Student: A tryptophan on a helix stands out in this site. The target is a conserved domain protein from Enterobacterales: MKLIYCKFFKKKMPQLESQPFPGKLGKRIFYEISKEAWNFWIVQQTILINEKNIDVSSKENREFLMKKMEDFFFLK

The starting binder is a nanobody: EVQLVESGGGVVQPGGSLRLSCAASGFTVSSASMYWYRQAAGIERELIASISTDGITYYVDSVKGRFTISRDNSENTMYLQMNSLRAEDTGLYYCAALRDPGYTLMFAANLVYWGQGTLVTVSS

Here is the predicted structure of the unmutated complex.
């Protein structure tokens, strides 16, 4: 189990097993966001999708969710 | 079929205790990350506590030292022991389970299962 300093929970926590998606943001999340913080985002995303009736097949809505994910992890 | 059923809610005086249960079927509680959420009237659901597949627990600051999350694999049930209850703890308490699909999908909406909630009222 590899530990990293999780910027979301602000303590050392287990790292994700692999980069969650390609690109700069995926790499940043792999090194700066713990497995538990990633899992928490997945739960929060589900709440957001269901409460706002978001259709994830839409490219615009996927971009919206990506922005929300970035804000969730890194915006104070 | 995956199902989560909460129980143990009720009316309690400030300073009192309750233990909530989340009975699971269709999966093993040790194979999922599991969560307790709380929803007060007019407020969005908020995370209260979590327990990972590895048994690592997390608590939000407002409940640290008062609440304890645990699970019993023989009963396939997760628990939330709530002590020193306060009026602001009043709300509908939900359990949730995140099942790992074996790969990461950023937009997979069907990874999380929810119970229907159990009401906790702390009356002063």
């Amino acid at each position: 189990m590899k530990l990293i300093y999780c910027k979301f929970f602000k303590k050392k926590m287990p790292q994700l097993e692999s980069q969650p998606f390609p690109g700069k943001l995926g790499k940043r999340i792999f090194y700066e966001i713990s497995k538990e913080a990633w899992n928490f985002w997945i739960v929060q995303q589900t709440i957001l999708i269901n409460e706002k009736n978001i259709d994830v097949s839409s490219k615009e809505n996927r971009e919206f969710l990506m922005k929300k994910m970035e804000d969730f992890f890194f915006l104070k | 079929e995956v199902q989560l059923v909460e129980s143990g809610g009720g009316v309690v005086q400030p300073g009192g205790s309750l233990r909530l249960s989340c009975a699971a079927s269709g999966f093993t509680v040790s194979s999922a990350s599991m969560y307790w959420y709380r929803q007060a009237a007019g407020i969005e659901r908020e995370l209260i506590a979590s327990i990972s597949t590895d048994g690592i627990t997390y608590y939000v600051d407002s409940v640290k030292g008062r609440f304890t999350i645990s699970r019993d694999n023989s009963e396939n049930t997760m628990y939330l022991q709530m002590n020193s209850l306060r009026a602001e703890d009043t709300g509908l308490y939900y359990c949730a389970a995140l099942r790992d699909p074996g790969y990461t999908l950023m937009f997979a909406a069907n990874l999380v299962y929810w119970g229907q909630g159990t009401l906790v009222t702390v009356s002063s």

How do they meet?

Tutor: That tryptophan is W38, counting sequentially along each chain without an antibody numbering scheme. M106, in the binder's CDR3 loop, rests against it, while the binder's framework aromatics Y37 and W114 cover target V43 and I47. All structures and outcomes here are computed, not measured. Each design is compared with the parent sequence, meaning the best one so far.

Student: What does F107Y do?

Tutor: The modelled interface improves, and Y107 joins the parent sequence. In CDR3, phenylalanine lies against target V56, R62, L65 and M66. Tyrosine keeps V56 and R62 but trades the others for Q45, so its hydroxyl may suit these partly polar surroundings. Elsewhere, binder D100 gains a salt bridge to target K35, and binder T104 and the L105 backbone gain hydrogen bonds to target E17 and W38, respectively.

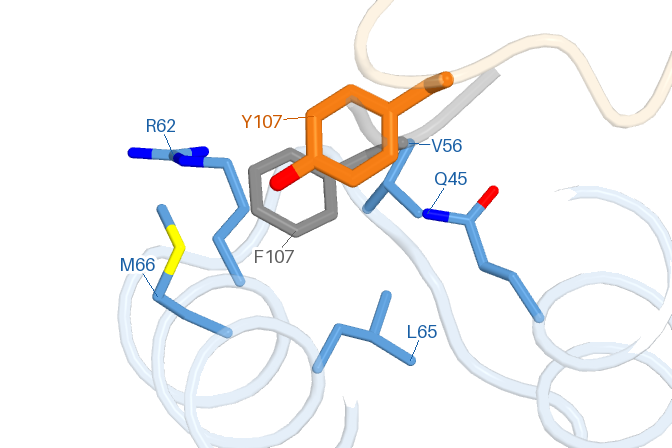
F107Y, with the old side chain gray, the new one orange, and target Q45, V56, R62, L65 and M66 blue. Only one of the repeated predictions is pictured each time, with dashes for its possible hydrogen bonds; the text follows the consensus of the predictions, so the two can differ.

Student: And A108P, next door?

Tutor: This design is expected to be a weaker binder. Alanine only grazes target I42 and Q45, whereas proline settles on I42, but the loop's hydrogen bonds to target E17 and W38 disappear. Proline restricts the backbone and may distort the loop.

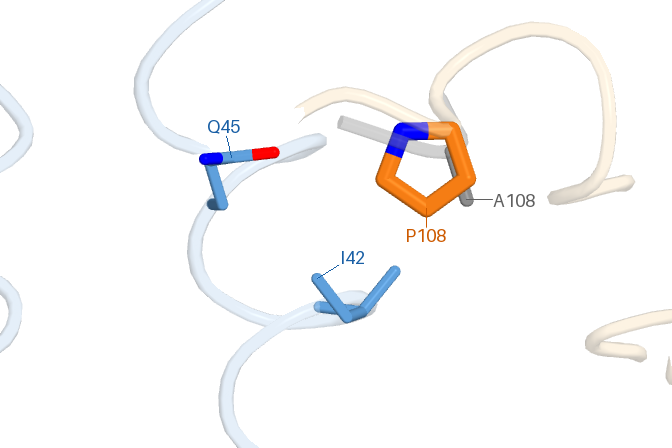
A108P beside target I42 and Q45.

Student: How does A109T fare?

Tutor: The predicted effect is negative. Threonine keeps this CDR3 alanine's contact with target T46 and adds I49. The extra packing leaves the decline unexplained.

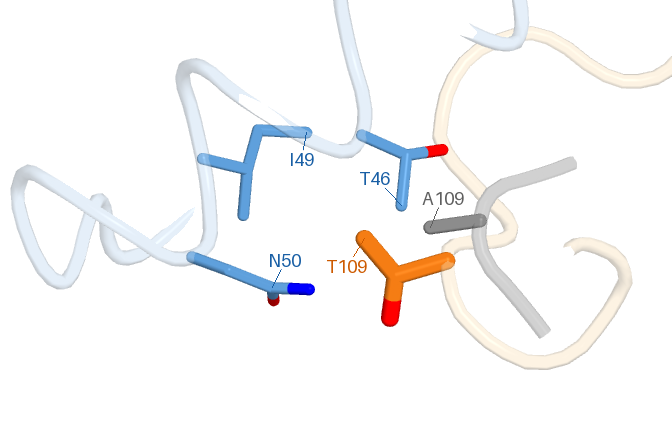
A109T with target T46, I49 and N50.

Student: What about T53D, in CDR2?

Tutor: It is less likely to bind, by the model. Threonine has no lasting target contact, while aspartate forms a salt bridge with target K35 but approaches the negatively charged E36. Binder D54 also pairs with K35, and binder D100 loses that partner. Repulsion and rearrangement may outweigh the new attraction.

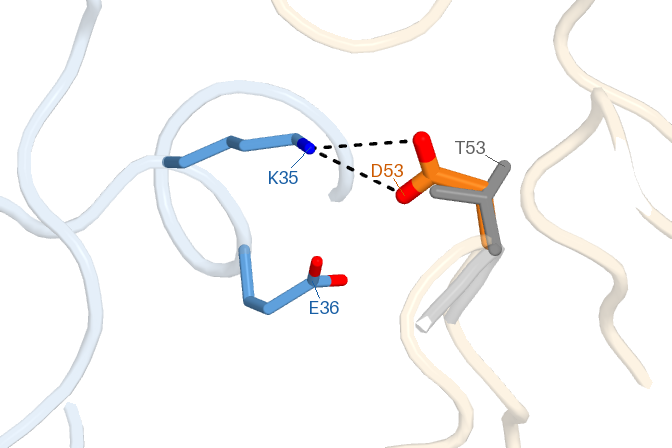
T53D near target K35 and E36.

Student: What happens with L98W?

Tutor: The modelled interface deteriorates sharply. This CDR3 leucine sits against target N39 and I42, and with tryptophan the binder cannot be placed reliably. The large ring probably lacks room against the helix.

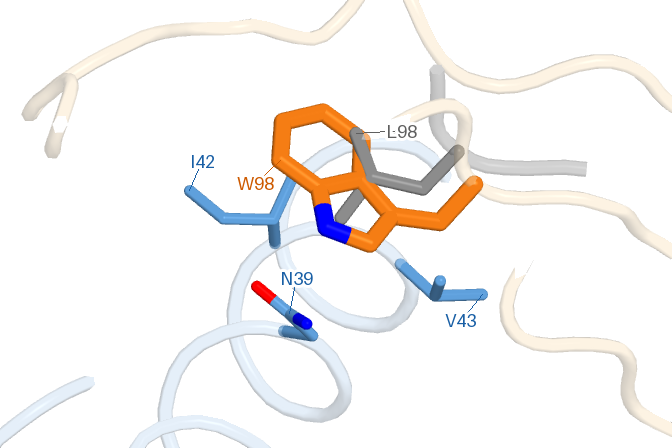
L98W with target N39, I42 and V43.

Student: And the combination D54R/G102A/V112T?

Tutor: It is expected to be a much weaker binder, with no dependable binding arrangement. In the parent sequence, D54 and G102 merely brush target M1 and E17, while V112 contacts target T46. The charge reversal, the lost glycine flexibility or the added polarity could each be responsible.

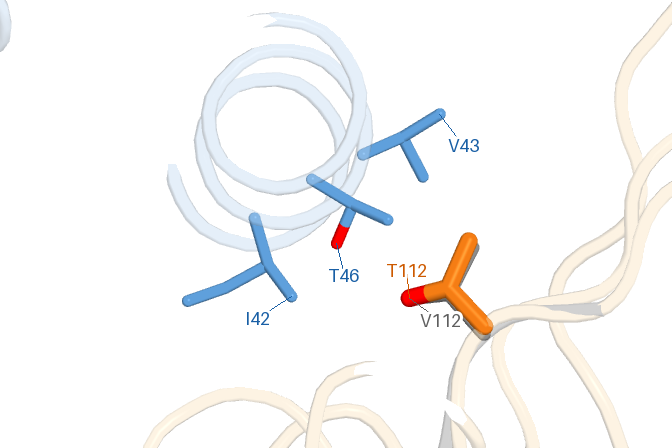
V112T laid onto the earlier design's pose, with target I42, V43 and T46.

Student: What does D100G do?

Tutor: Its predicted effect is negative. Glycine gives up the salt bridge from CDR3 to target K35, and binder T104 loses target E17, P20 and W38. Despite a new backbone hydrogen bond from binder G102 to W38, the loop may be less well anchored.

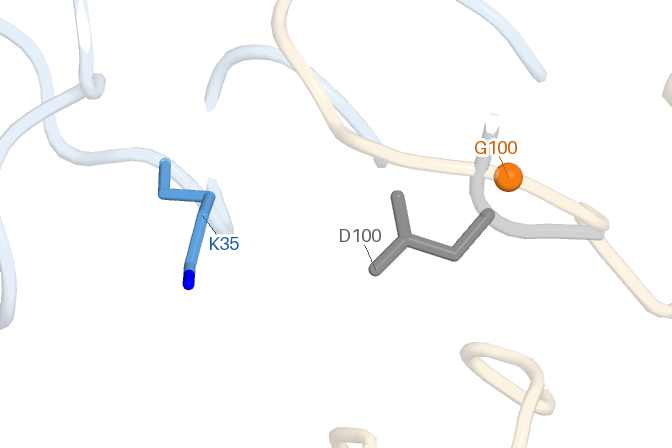
D100G beside target K35.

Student: How about S52Y/Y107V/A108V?

Tutor: This design is far less likely to bind, by the model, which finds no convincing complex. Beforehand, binder S52 touches target E36, binder Y107 lies on target Q45, V56 and R62, and binder A108 skims the helix. Added bulk at 52 or 108 and removal of the ring at 107 are all plausible causes.

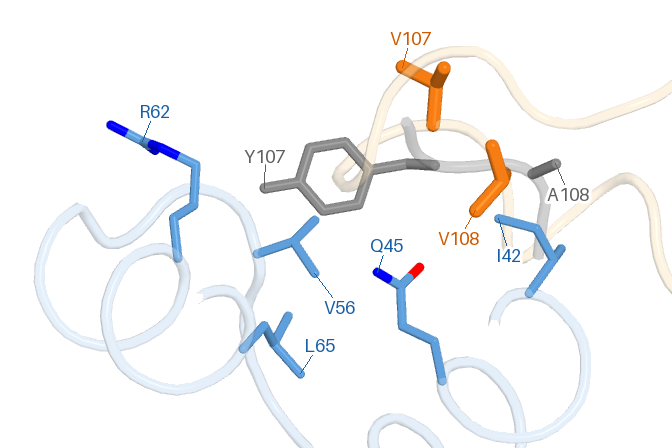
Y107V/A108V with target I42, Q45, V56, R62 and L65.

Student: What comes of S50I/T53D/T57I?

Tutor: It is expected to be a stronger binder, and all three mutations enter the parent sequence. None of the old CDR2 residues holds a steady target contact. Now I50 nestles against target F9, E36 and F40, D53 pairs with target K35, and I57 just reaches target K11. Binder S33 and Y35 also gain hydrogen bonds to E36.

Since T53D alone is unfavorable, the isoleucines seem to change its context or outweigh its cost. Hydrophobic packing by I50 is an appealing explanation, but no design isolates it.

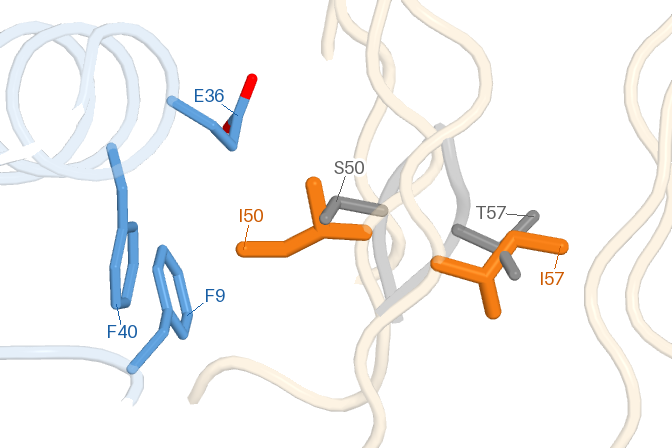
S50I/T57I with target F9, E36 and F40.

Student: And S52T, in the same loop?

Tutor: The modelled interface deteriorates. Either side chain touches target E36, but with threonine, binder Y35 and I50 lose their contacts there. Binder D53 loses its bridge to target K35, and both it and D54 sit near E36's like charge. One extra methyl group may be enough to shift the loop.

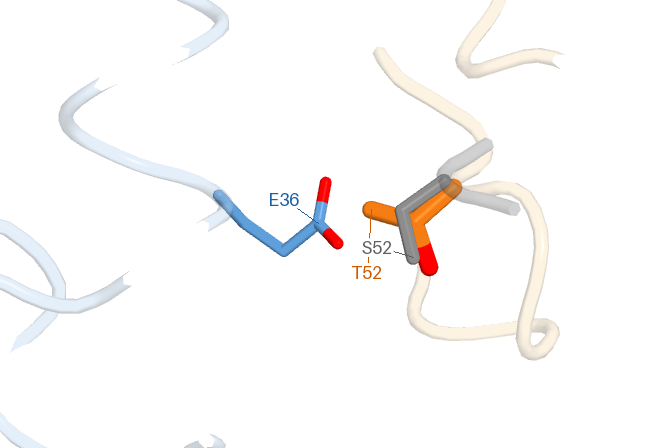
S52T beside target E36.

Student: What is the result of Y35V/L105T/V112I?

Tutor: The predicted effect is strongly negative, and no reliable docked structure emerges. In the parent sequence, Y35 of CDR1 hydrogen-bonds to target E36 and covers F40 and V43. The binder's L105 backbone bonds to target W38, and its V112 meets target V43 and T46. Valine cannot replace tyrosine's reach or hydroxyl, although either of the other mutations could also contribute.

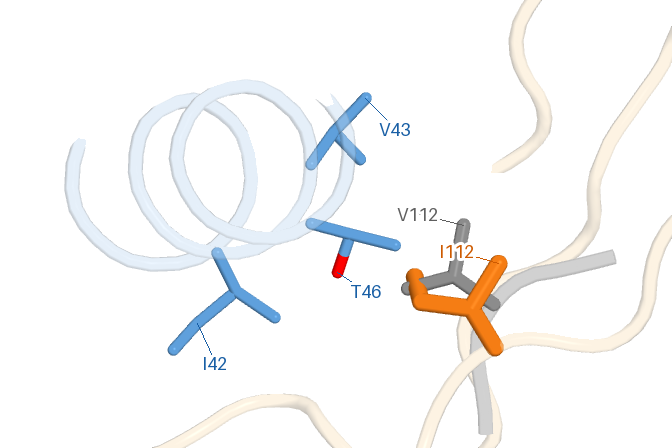
V112I with target I42, V43 and T46.

Student: And D54R/D100K/Y103F?

Tutor: It is much less likely to bind, by the model, and its placement is uncertain. Before the change, binder D100 pairs with target K35, binder D54 lightly touches target P14 and K35, and binder Y103 has no stable partner. Turning two acids into positive residues near a lysine plausibly causes repulsion, though the mutations are not separated.

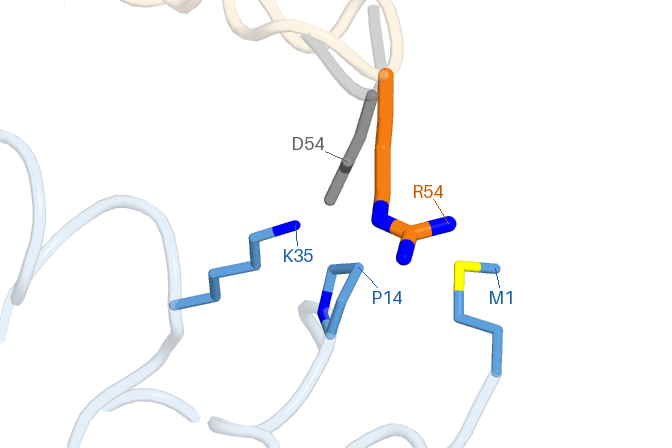
D54R laid onto the earlier design's pose, with target M1, P14 and K35.

Student: How does T104M turn out?

Tutor: A weaker binder is expected. Methionine retains this CDR3 threonine's contacts with target P20 and W38 and extends to L16. However, the salt bridge from binder D100 and the backbone hydrogen bond from binder L105 both vanish, suggesting that the longer chain displaces the loop.

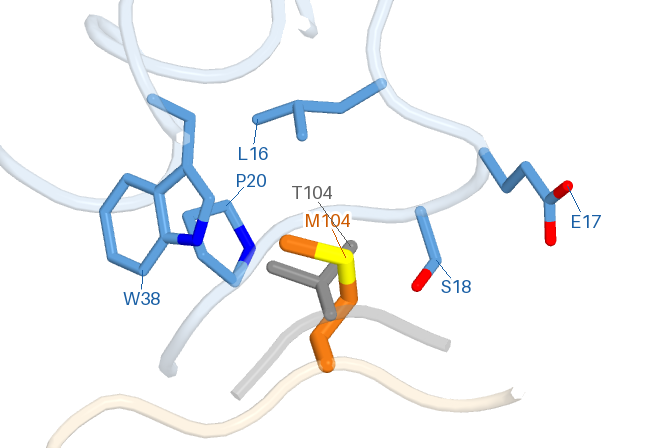
T104M with target L16, E17, S18, P20 and W38.

Student: What about G102Y?

Tutor: The modelled interface deteriorates. Glycine grazes target E17, while tyrosine finds no steady partner. CDR3 also loses its salt bridge to target K35, its hydrogen bond to W38 and its packing on P20. Glycine may allow a backbone shape that tyrosine resists.

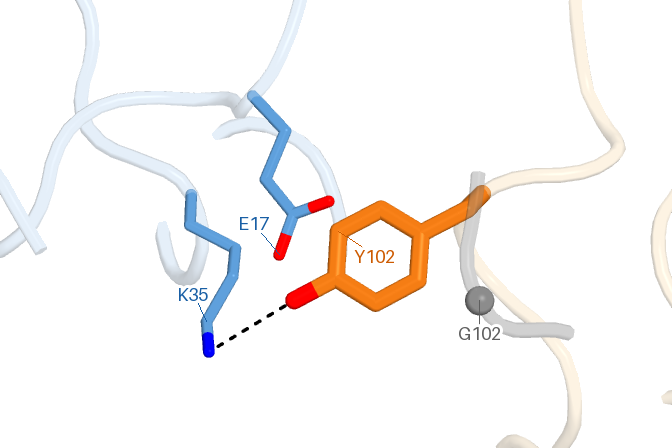
G102Y with target E17 and K35, the old binder laid onto the new pose.

Student: And Y103V?

Tutor: The predicted effect is positive, so V103 enters the parent sequence. Tyrosine makes no lasting target contact, whereas valine's backbone hydrogen-bonds to target W38. Binder S33 and the G102 backbone also gain hydrogen bonds to target N39. The smaller, branched residue may help CDR3 settle differently. That apparently outweighs losing binder D100's salt bridge and the contacts of binder T104 and L105 with W38, and bringing binder D53 near target E36.

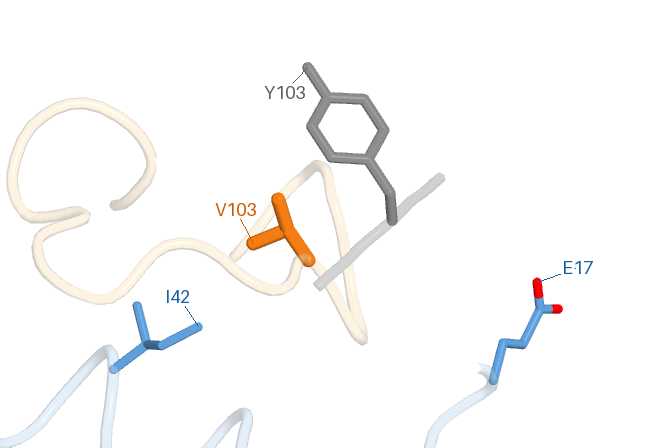
Y103V with target E17 and I42.

Student: What does Y58W do?

Tutor: This design is expected to be a far weaker binder. Either ring at this CDR2 position lies against target F9, but binder S33 loses its hydrogen bond to target N39, and binder Y35 leaves target F40. The larger ring may nudge CDR1 out of place, although the contacts hardly explain so large a drop.

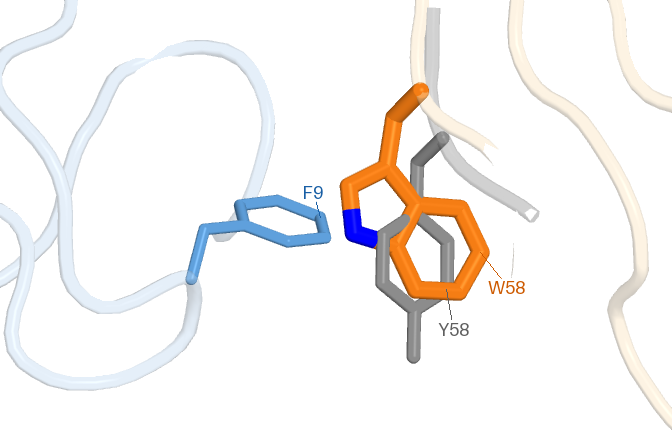
Y58W beside target F9.

Student: Where does that leave the binder?

Tutor: The best design overall carries S50I/T53D/T57I/Y103V/F107Y. Its interface is confidently modelled, and it is expected to be a much stronger binder than the starting nanobody: EVQLVESGGGVVQPGGSLRLSCAASGFTVSSASMYWYRQAAGIERELIAIISDDGIIYYVDSVKGRFTISRDNSENTMYLQMNSLRAEDTGLYYCAALRDPGVTLMYAANLVYWGQGTLVTVSS

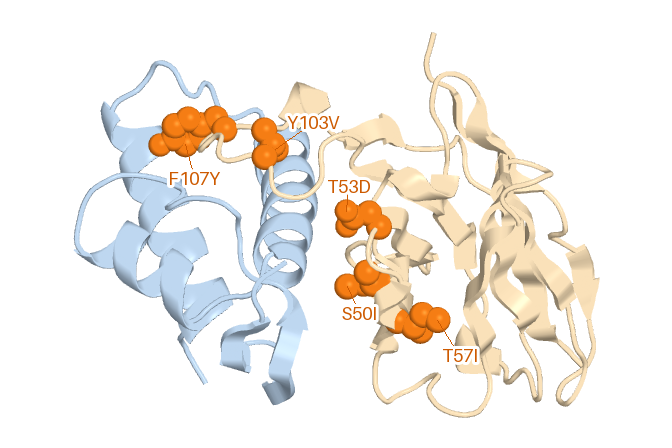
The final complex, with the target pale blue, the binder pale orange and the side chains that differ from the start as orange spheres.

Student: So what does this target want from a binder?

Tutor: The predictions favor hydrophobic cover over its helical face. Binder Y35, Y37 and W114 supply rings, and L47, I50, L98 and V112 supply aliphatic chains, across target F40, I42, V43 and I47. Binder M106 reaches target F21 and M66. On the binder, tyrosine is preferred to phenylalanine at 107 and to tryptophan at 58.

Around that core, they favor hydrogen bonds from binder S33 and Y35 to target E36, and from the CDR3 backbone to target W38, N39 and Q45. Acidic residues suit target K35, although the neighboring E36 makes their value depend on context.

They also favor keeping binder S52, G102, V103, T104, A108 and A109 compact, and avoiding tryptophan at 98, proline at 108 and, more tentatively, positive charges near target K35. Extra packing by one side chain can still accompany a poorer modelled interface, especially when neighboring polar contacts are lost.